Side-chain replacements in a minibinder against Anaerovibrio cobalt chelatase

The binder covers a surface of cobalt chelatase from Anaerovibrio that combines exposed aromatic and aliphatic side chains with polar loops and patches of both charges. All structures and outcomes described here are computed, and none comes from an experiment.

Target sequence: MKQAIIVTTFGVGDKDVKKKCIDSLIGDIRNAFPDYDIFEAWTSRFLIKKLAAQGETYETLEEVLGELEDAGYQKVVVAPTHLTPGLEFDNKVVKVVEEAKDKFTEIHVAEPALAGKGPEDYEGIADILFYLDSLEPGEELLLMGHGSPKRHNPVYEWVQQYADKKDLPVHVGVLEADDYPNLDDVLKRLKKKGVKKVFMRPMLLTGGDHATVDMAGDQPDSWKNIVSGAGIEVRFSTKGLGENNLYRSIYIKRIEKALR

Starting binder, 89 residues: SDDDEDNKERKSRLRKLLRRLIRQVEDAIEDDDDDDDDDDSSSVSSFFGNYENLEDALLELYDVLEALRQDDDFDLDDYEARIDDIRYN

Co-folded model of the target and the binder:
Amino acid sequence: MKQAIIVTTFGVGDKDVKKKCIDSLIGDIRNAFPDYDIFEAWTSRFLIKKLAAQGETYETLEEVLGELEDAGYQKVVVAPTHLTPGLEFDNKVVKVVEEAKDKFTEIHVAEPALAGKGPEDYEGIADILFYLDSLEPGEELLLMGHGSPKRHNPVYEWVQQYADKKDLPVHVGVLEADDYPNLDDVLKRLKKKGVKKVFMRPMLLTGGDHATVDMAGDQPDSWKNIVSGAGIEVRFSTKGLGENNLYRSIYIKRIEKALR
Amino acid sequence: SDDDEDNKERKSRLRKLLRRLIRQVEDAIEDDDDDDDDDDSSSVSSFFGNYENLEDALLELYDVLEALRQDDDFDLDDYEARIDDIRYN
């Protein structure tokens, strides 16, 4: 039986990040699922077009699915790299797969890495997420997610609630000031708990400007400078989650679940 | 160099513009139970007029914003042209 996994990502213009995050993930998936042919699809039509002008060819999920149908694939798993469910996942992955259901004997969509329905769903996944980095004595972990100005995702609160239930030194915030828990919310929490040292990292697949500018930049309103200005010592990593092989194992778990 | 500083400033302005446009489109999509009459929904319908569904415009703005945050070559003309296309065409 011809069977495929389509690793479906937004896309990445930065070649070093592509190698460290996306290519590494594809390799991990190939190793974990040796009986599947592994394909890559992008959801960013803007990046596809921009890179095509530079001689680099990438395809949308729709295009890859069409080619697999023509090639006689019978079983397909779409493995998105999205952290959370949301507008893009629903429209660029779920809807596309629904429209392709008649083309294959089986087609499955793996859930986003941090998908859940409550804090209890994060056992196993959050344990991986919380231990990606080595903390120094007295340091507590501060995770910076993206957030959205109008489309609040409860994942951040659920991950926080899971960590609190386990009495773990983990704090979750989002970059978007109009969402919650934002940096002001995080600072209030850190002060109330008497936290004196944090290790700060992106809760993002790729770090990008959010990590190097918004989180760790030199401007006064970076997370680094606001948190240190409040008297809390800051260490940080700007590396995206996808650079870590333990984090990438979450996607393997999501594919395995979709296959059951 | 001066070119590098100009590109950093352009990139920062584009990020701010994209975030503002996204908020405007998201505000226009929500039901208006708010008595605040700033006519943002009217202003948004003057822009994005080639989109029958504002969620499509929103998806395209998020596409550009996410791409911008990862782009290391600083060819921002493509980004400006795409933002203008989404906004005015």

Each step alters the parent, meaning the best design so far, and is judged against it. Replaced residues always belong to the binder.

Step 1 is D63R+Q70K, both in helix 3. D63 rests against target F10 and hydrogen-bonds to target S44 and the backbone of R45 and F46, while Q70 contacts target V12. Predicted binding worsens sharply, and the model cannot place the variant reliably. Arginine probably cannot substitute for a small carboxylate accepting backbone hydrogen bonds, although Q70K may contribute.

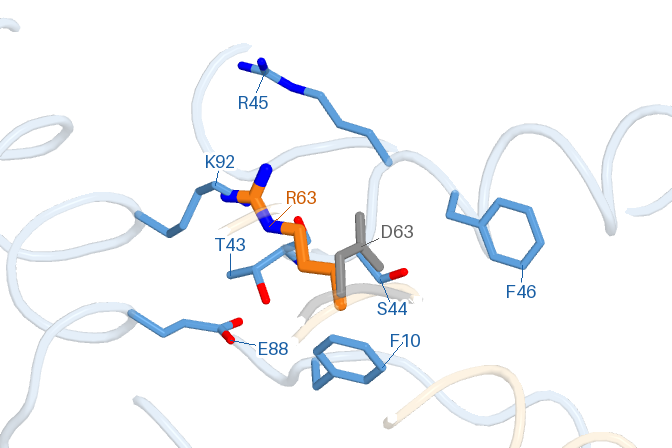
D63R laid onto the parent's pose near target F10, S44, R45 and F46, with the old side chain gray, the new one orange and target residues blue. Here and below, any dashes link polar atoms that lie close in one sampled model; the discussion ignores those that don't recur across predictions.

Step 2 is E26A+L58I. E26, in helix 1, hydrogen-bonds to the backbone of target K150 and pairs with target R151; L58, in helix 3, lies on target L87. The variant's modelled grip is looser than before. A26 keeps only nonpolar contact with K150, and I58 hardly reaches L87. Either the lost polar bonds or the poorer fit of a β-branched side chain could be responsible.

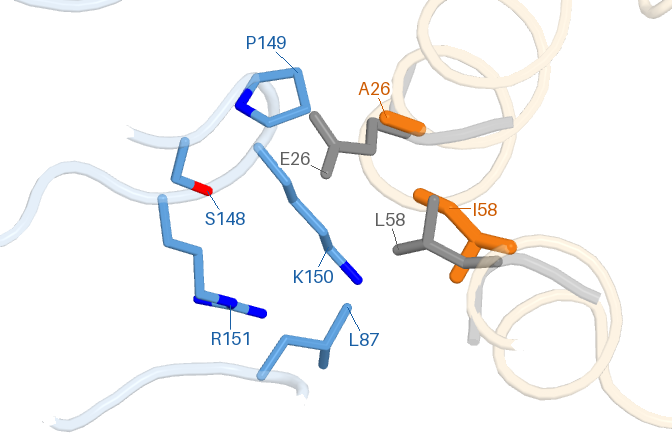
E26A+L58I beside target L87, K150 and R151.

Step 3 combines E26A+D72S, again removing the glutamate that holds target K150 and R151, along with a loop aspartate that grazes target G13 and D14. The predicted outcome for engagement is essentially no change. A26 still contacts K150, and S72 only brushes D14. The polar bonds of E26 thus seem dispensable, which points toward L58I in step 2, unless D72S compensates here.

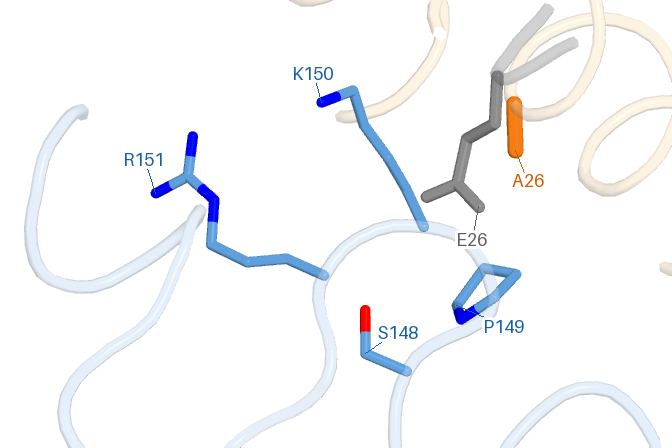
E26A beside target P149, K150 and R151.

Step 4 evaluates L59G+L68F in helix 3, where L59 sits against target L87 and N91, and L68 has no stable target contact. This binder is predicted to bind far more weakly than the parent. No dependable complex emerges. Glycine removes a hydrophobic contact and tends to destabilize helices, while the larger F68 might disturb the binder's own fold.

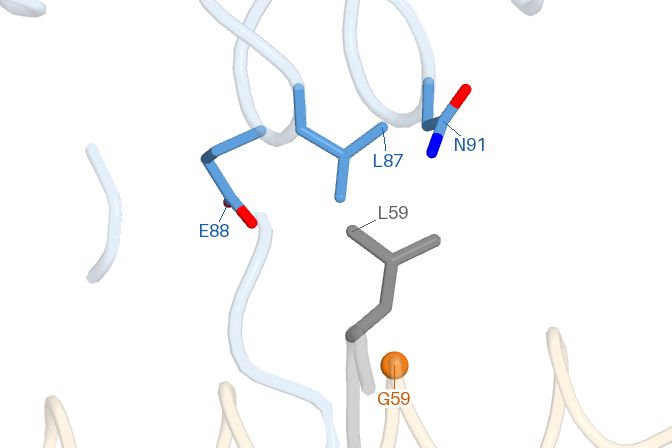
L59G near target L87, E88 and N91.

Step 5 introduces K11L+D27E in helix 1. K11 forms a salt bridge with target D209, and D27 with target K150. By the model's reckoning, the variant is a weaker binder than the parent. L11 scarcely meets D209, whereas E27 retains its bridge. The cost could lie in the lost charge pair, in leucine facing a polar surface, or in the longer acid.

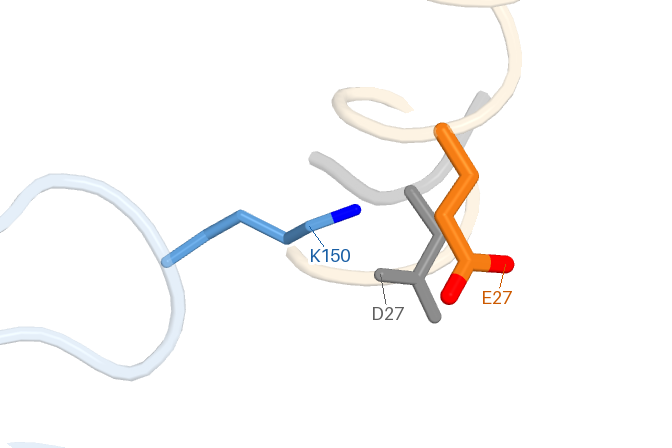
D27E with target K150.

Step 6 is E26S+A67L. E26 engages target K150 and R151, and A67, in helix 3, nestles against target F10, F46 and L47. The predicted effect on binding is a large reduction. S26 still contacts K150 and L67 keeps alanine's neighbors, but binder D63 loses its bond to the target F46 backbone. Since alanine is tolerated at 26 in step 3, crowding by L67 is the likelier cause.

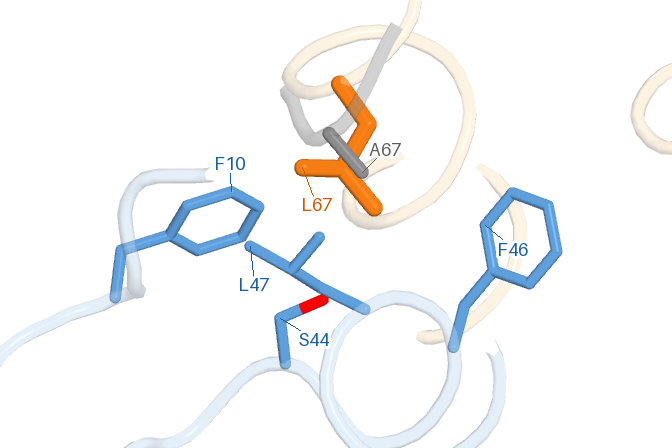
A67L among target F10, S44, F46 and L47.

Step 7, K11G+L58F, replaces the lysine paired with target D209 and the leucine on target L87. Predicted binding holds at about the parent's level. G11 makes no lasting contact, F58 stays on L87, and binder Y62 now meets target F10 and E88. Position 58 apparently accepts an aromatic ring, and loss of the K11 bridge alone seems a poor explanation for step 5.

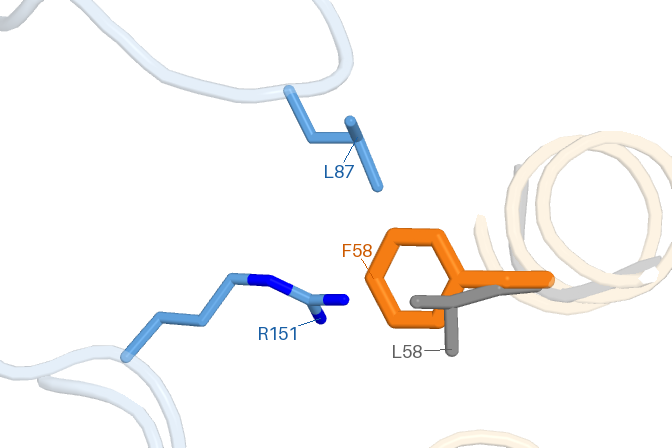
L58F near target L87 and R151.

Step 8 makes E66Q+Q70N in helix 3, where E66 lies against target F10 and Q70 against target V12. The modelled grip is tighter than before, and this variant becomes the parent. Q66 keeps the F10 contact. N70 keeps V12 and hydrogen-bonds to target T206 and the G208 backbone, while its own backbone bonds to that of target D14. The shorter amide may fit these loops better, and a neutral residue may suit the F10 ring, but the contributions are not separated.

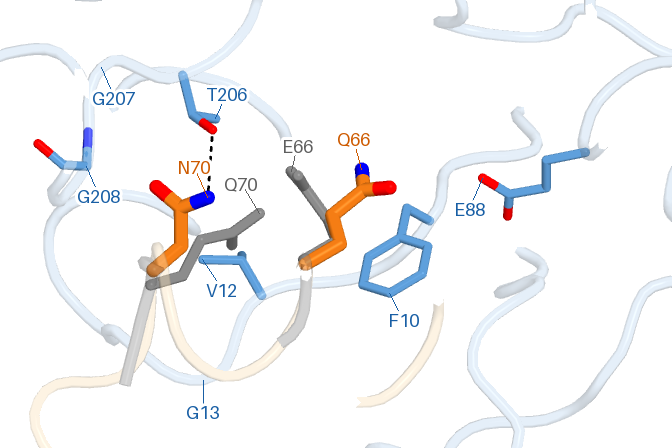
E66Q+Q70N near target F10, V12, T206 and G208.

Step 9 is Y62F+R69L, also in helix 3. Y62 grazes target P149; R69 hydrogen-bonds to target H146 and H210 and, backbone to backbone, to D209. The predicted outcome is a severe loss of engagement. The model finds no convincing placement. Leucine cannot offer side-chain hydrogen bonds to the histidines, a plausible cause, though removal of the tyrosine hydroxyl may also matter.

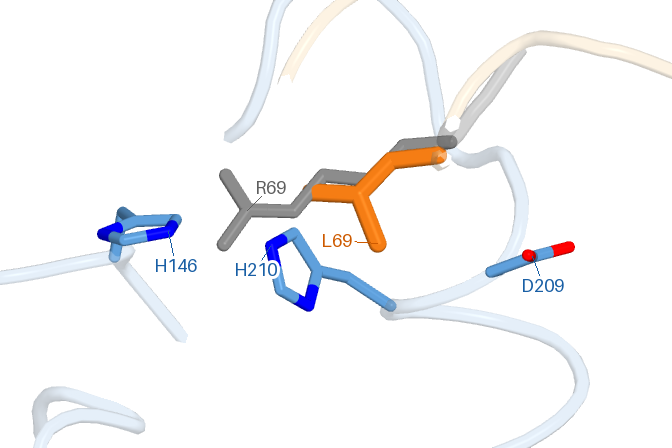
R69L laid onto the parent's pose near target H146, D209 and H210.

Step 10 evaluates R19L+D27Q in helix 1, whose original residues form salt bridges with target D214 and K150, respectively. This binder is expected to bind much more weakly than the parent. L19 has no persistent contact, Q27 only skims K150, and binder N70 loses target V12 and D14. Charge pairing along helix 1 probably helps hold the binder in position.

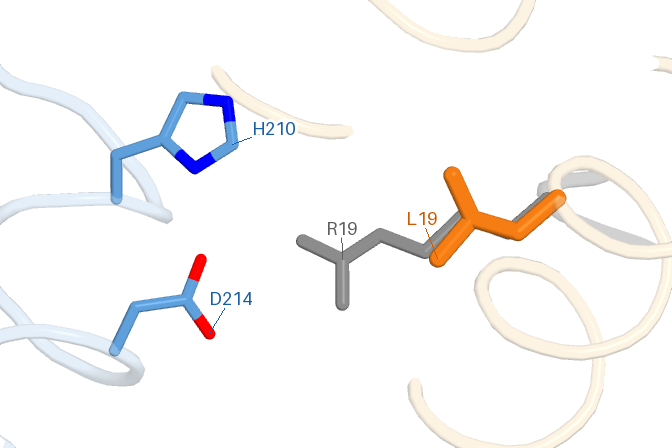
R19L near target H210 and D214.

Step 11 is R15H+A67L. R15, in helix 1, pairs with target D214, and A67 fits against target F10, F46 and L47. By the model's reckoning, the variant is a far weaker binder. Its position on the target is unresolved. Histidine is shorter than arginine and mostly uncharged, but the recurrence of A67L in another large loss strengthens the suspicion that position 67 has little room.

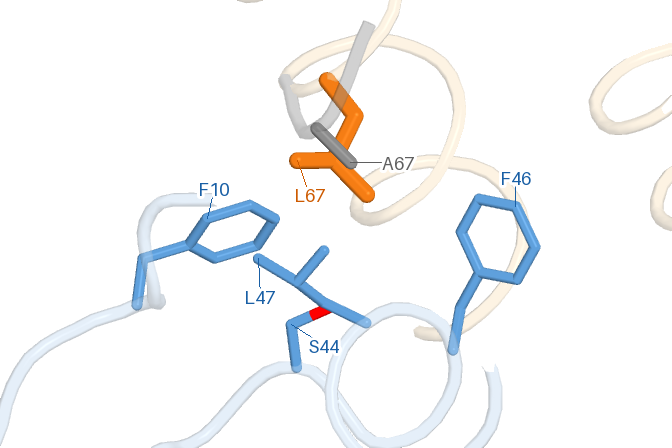
A67L among target F10, F46 and L47.

Step 12 introduces E26D+Y79L. In this parent E26 rests on target K150, and Y79, in helix 4, spans target F46 and K50. The computed effect on binding is a reduction. D26 forms a salt bridge with target R151, but L79 retains only F46, and binder N70 loses its contacts with target V12, D14 and T206. The broad tyrosine ring may supply coverage that an added bridge cannot make up for.

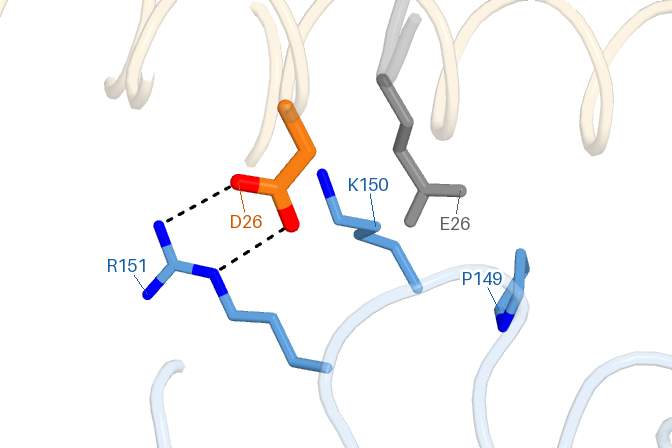
E26D beside target P149, K150 and R151.

Step 13, L59F+D63E, enlarges both the leucine on target L87 and N91 and the aspartate bonded to target S44, R45 and F46. Predicted binding worsens greatly, leaving no trustworthy model of the complex. Glutamate preserves the charge, so together with step 1 this suggests that length matters at 63, though F59 could equally be too bulky.

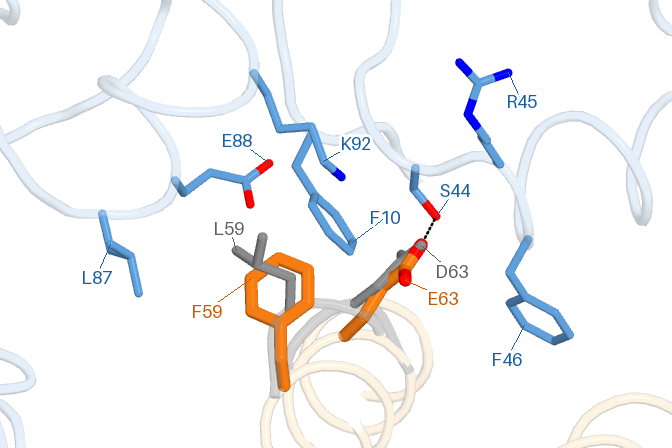
L59F+D63E near target F10, S44, R45, F46 and L87.

Step 14 is R69E+D72S. R69 bonds to target H146, H210 and the D209 backbone, while D72 now sits against the like-charged target D14. The modelled grip is tighter than the parent's, and both replacements are kept. E69 preserves the bonds to H210 and the D209 backbone, and S72 hydrogen-bonds to D14, although binder N70 loses target V12 and D14. Serine plausibly turns a repulsion into a favorable contact, but D72S brings no net gain in step 3, so the credit remains shared. Set beside step 9, the result suggests that position 69 needs hydrogen bonding more than positive charge.

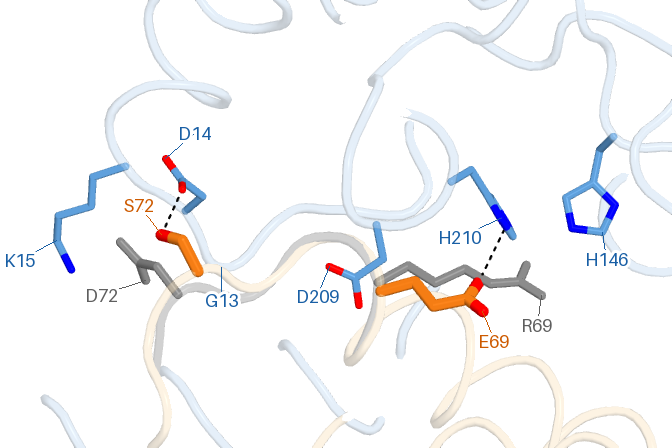
R69E+D72S near target D14, H146, D209 and H210.

The best design overall carries E66Q+R69E+Q70N+D72S. It is predicted to bind better than the starting design, and its interface is modelled with confidence.

Final binder: SDDDEDNKERKSRLRKLLRRLIRQVEDAIEDDDDDDDDDDSSSVSSFFGNYENLEDALLELYDVLQALENDSDFDLDDYEARIDDIRYN

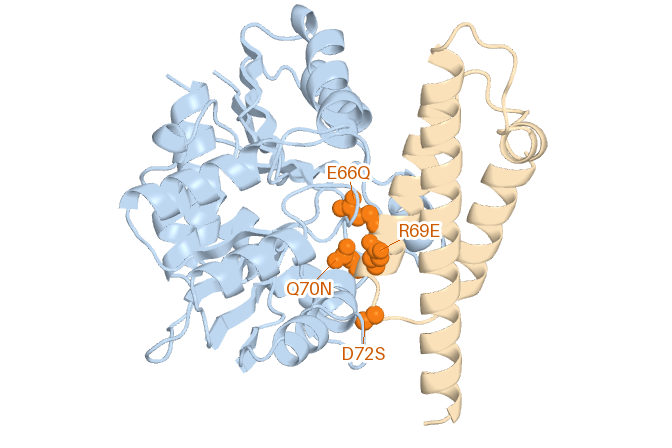
The final complex, with the target pale blue, the binder pale orange and side chains that differ from the start as orange spheres.

Because every replacement is made in a pair, the preferences of single positions remain inferences. The predictions favor a closely fitted helix 3: aspartate at 63 for target S44 and the adjoining backbone, alanine at 67 against target F10, F46 and L47, leucine at 59, and leucine or phenylalanine at 58 on target L87. Tyrosine at 79 covers target F46 and K50. Toward the target's loops they favor glutamine at 66, a hydrogen-bonding residue such as glutamate at 69 for target H210, asparagine at 70 for target T206, and serine at 72 for target D14. On helix 1, they favor arginines at 15 and 19 facing target D214 and aspartate at 27 facing target K150, while positions 11 and 26 appear more forgiving. They disfavor added bulk at 59, 63 or 67, glycine at 59, isoleucine at 58, leucine at 69 or 79, and neutralizing the charges at 15, 19 and 27.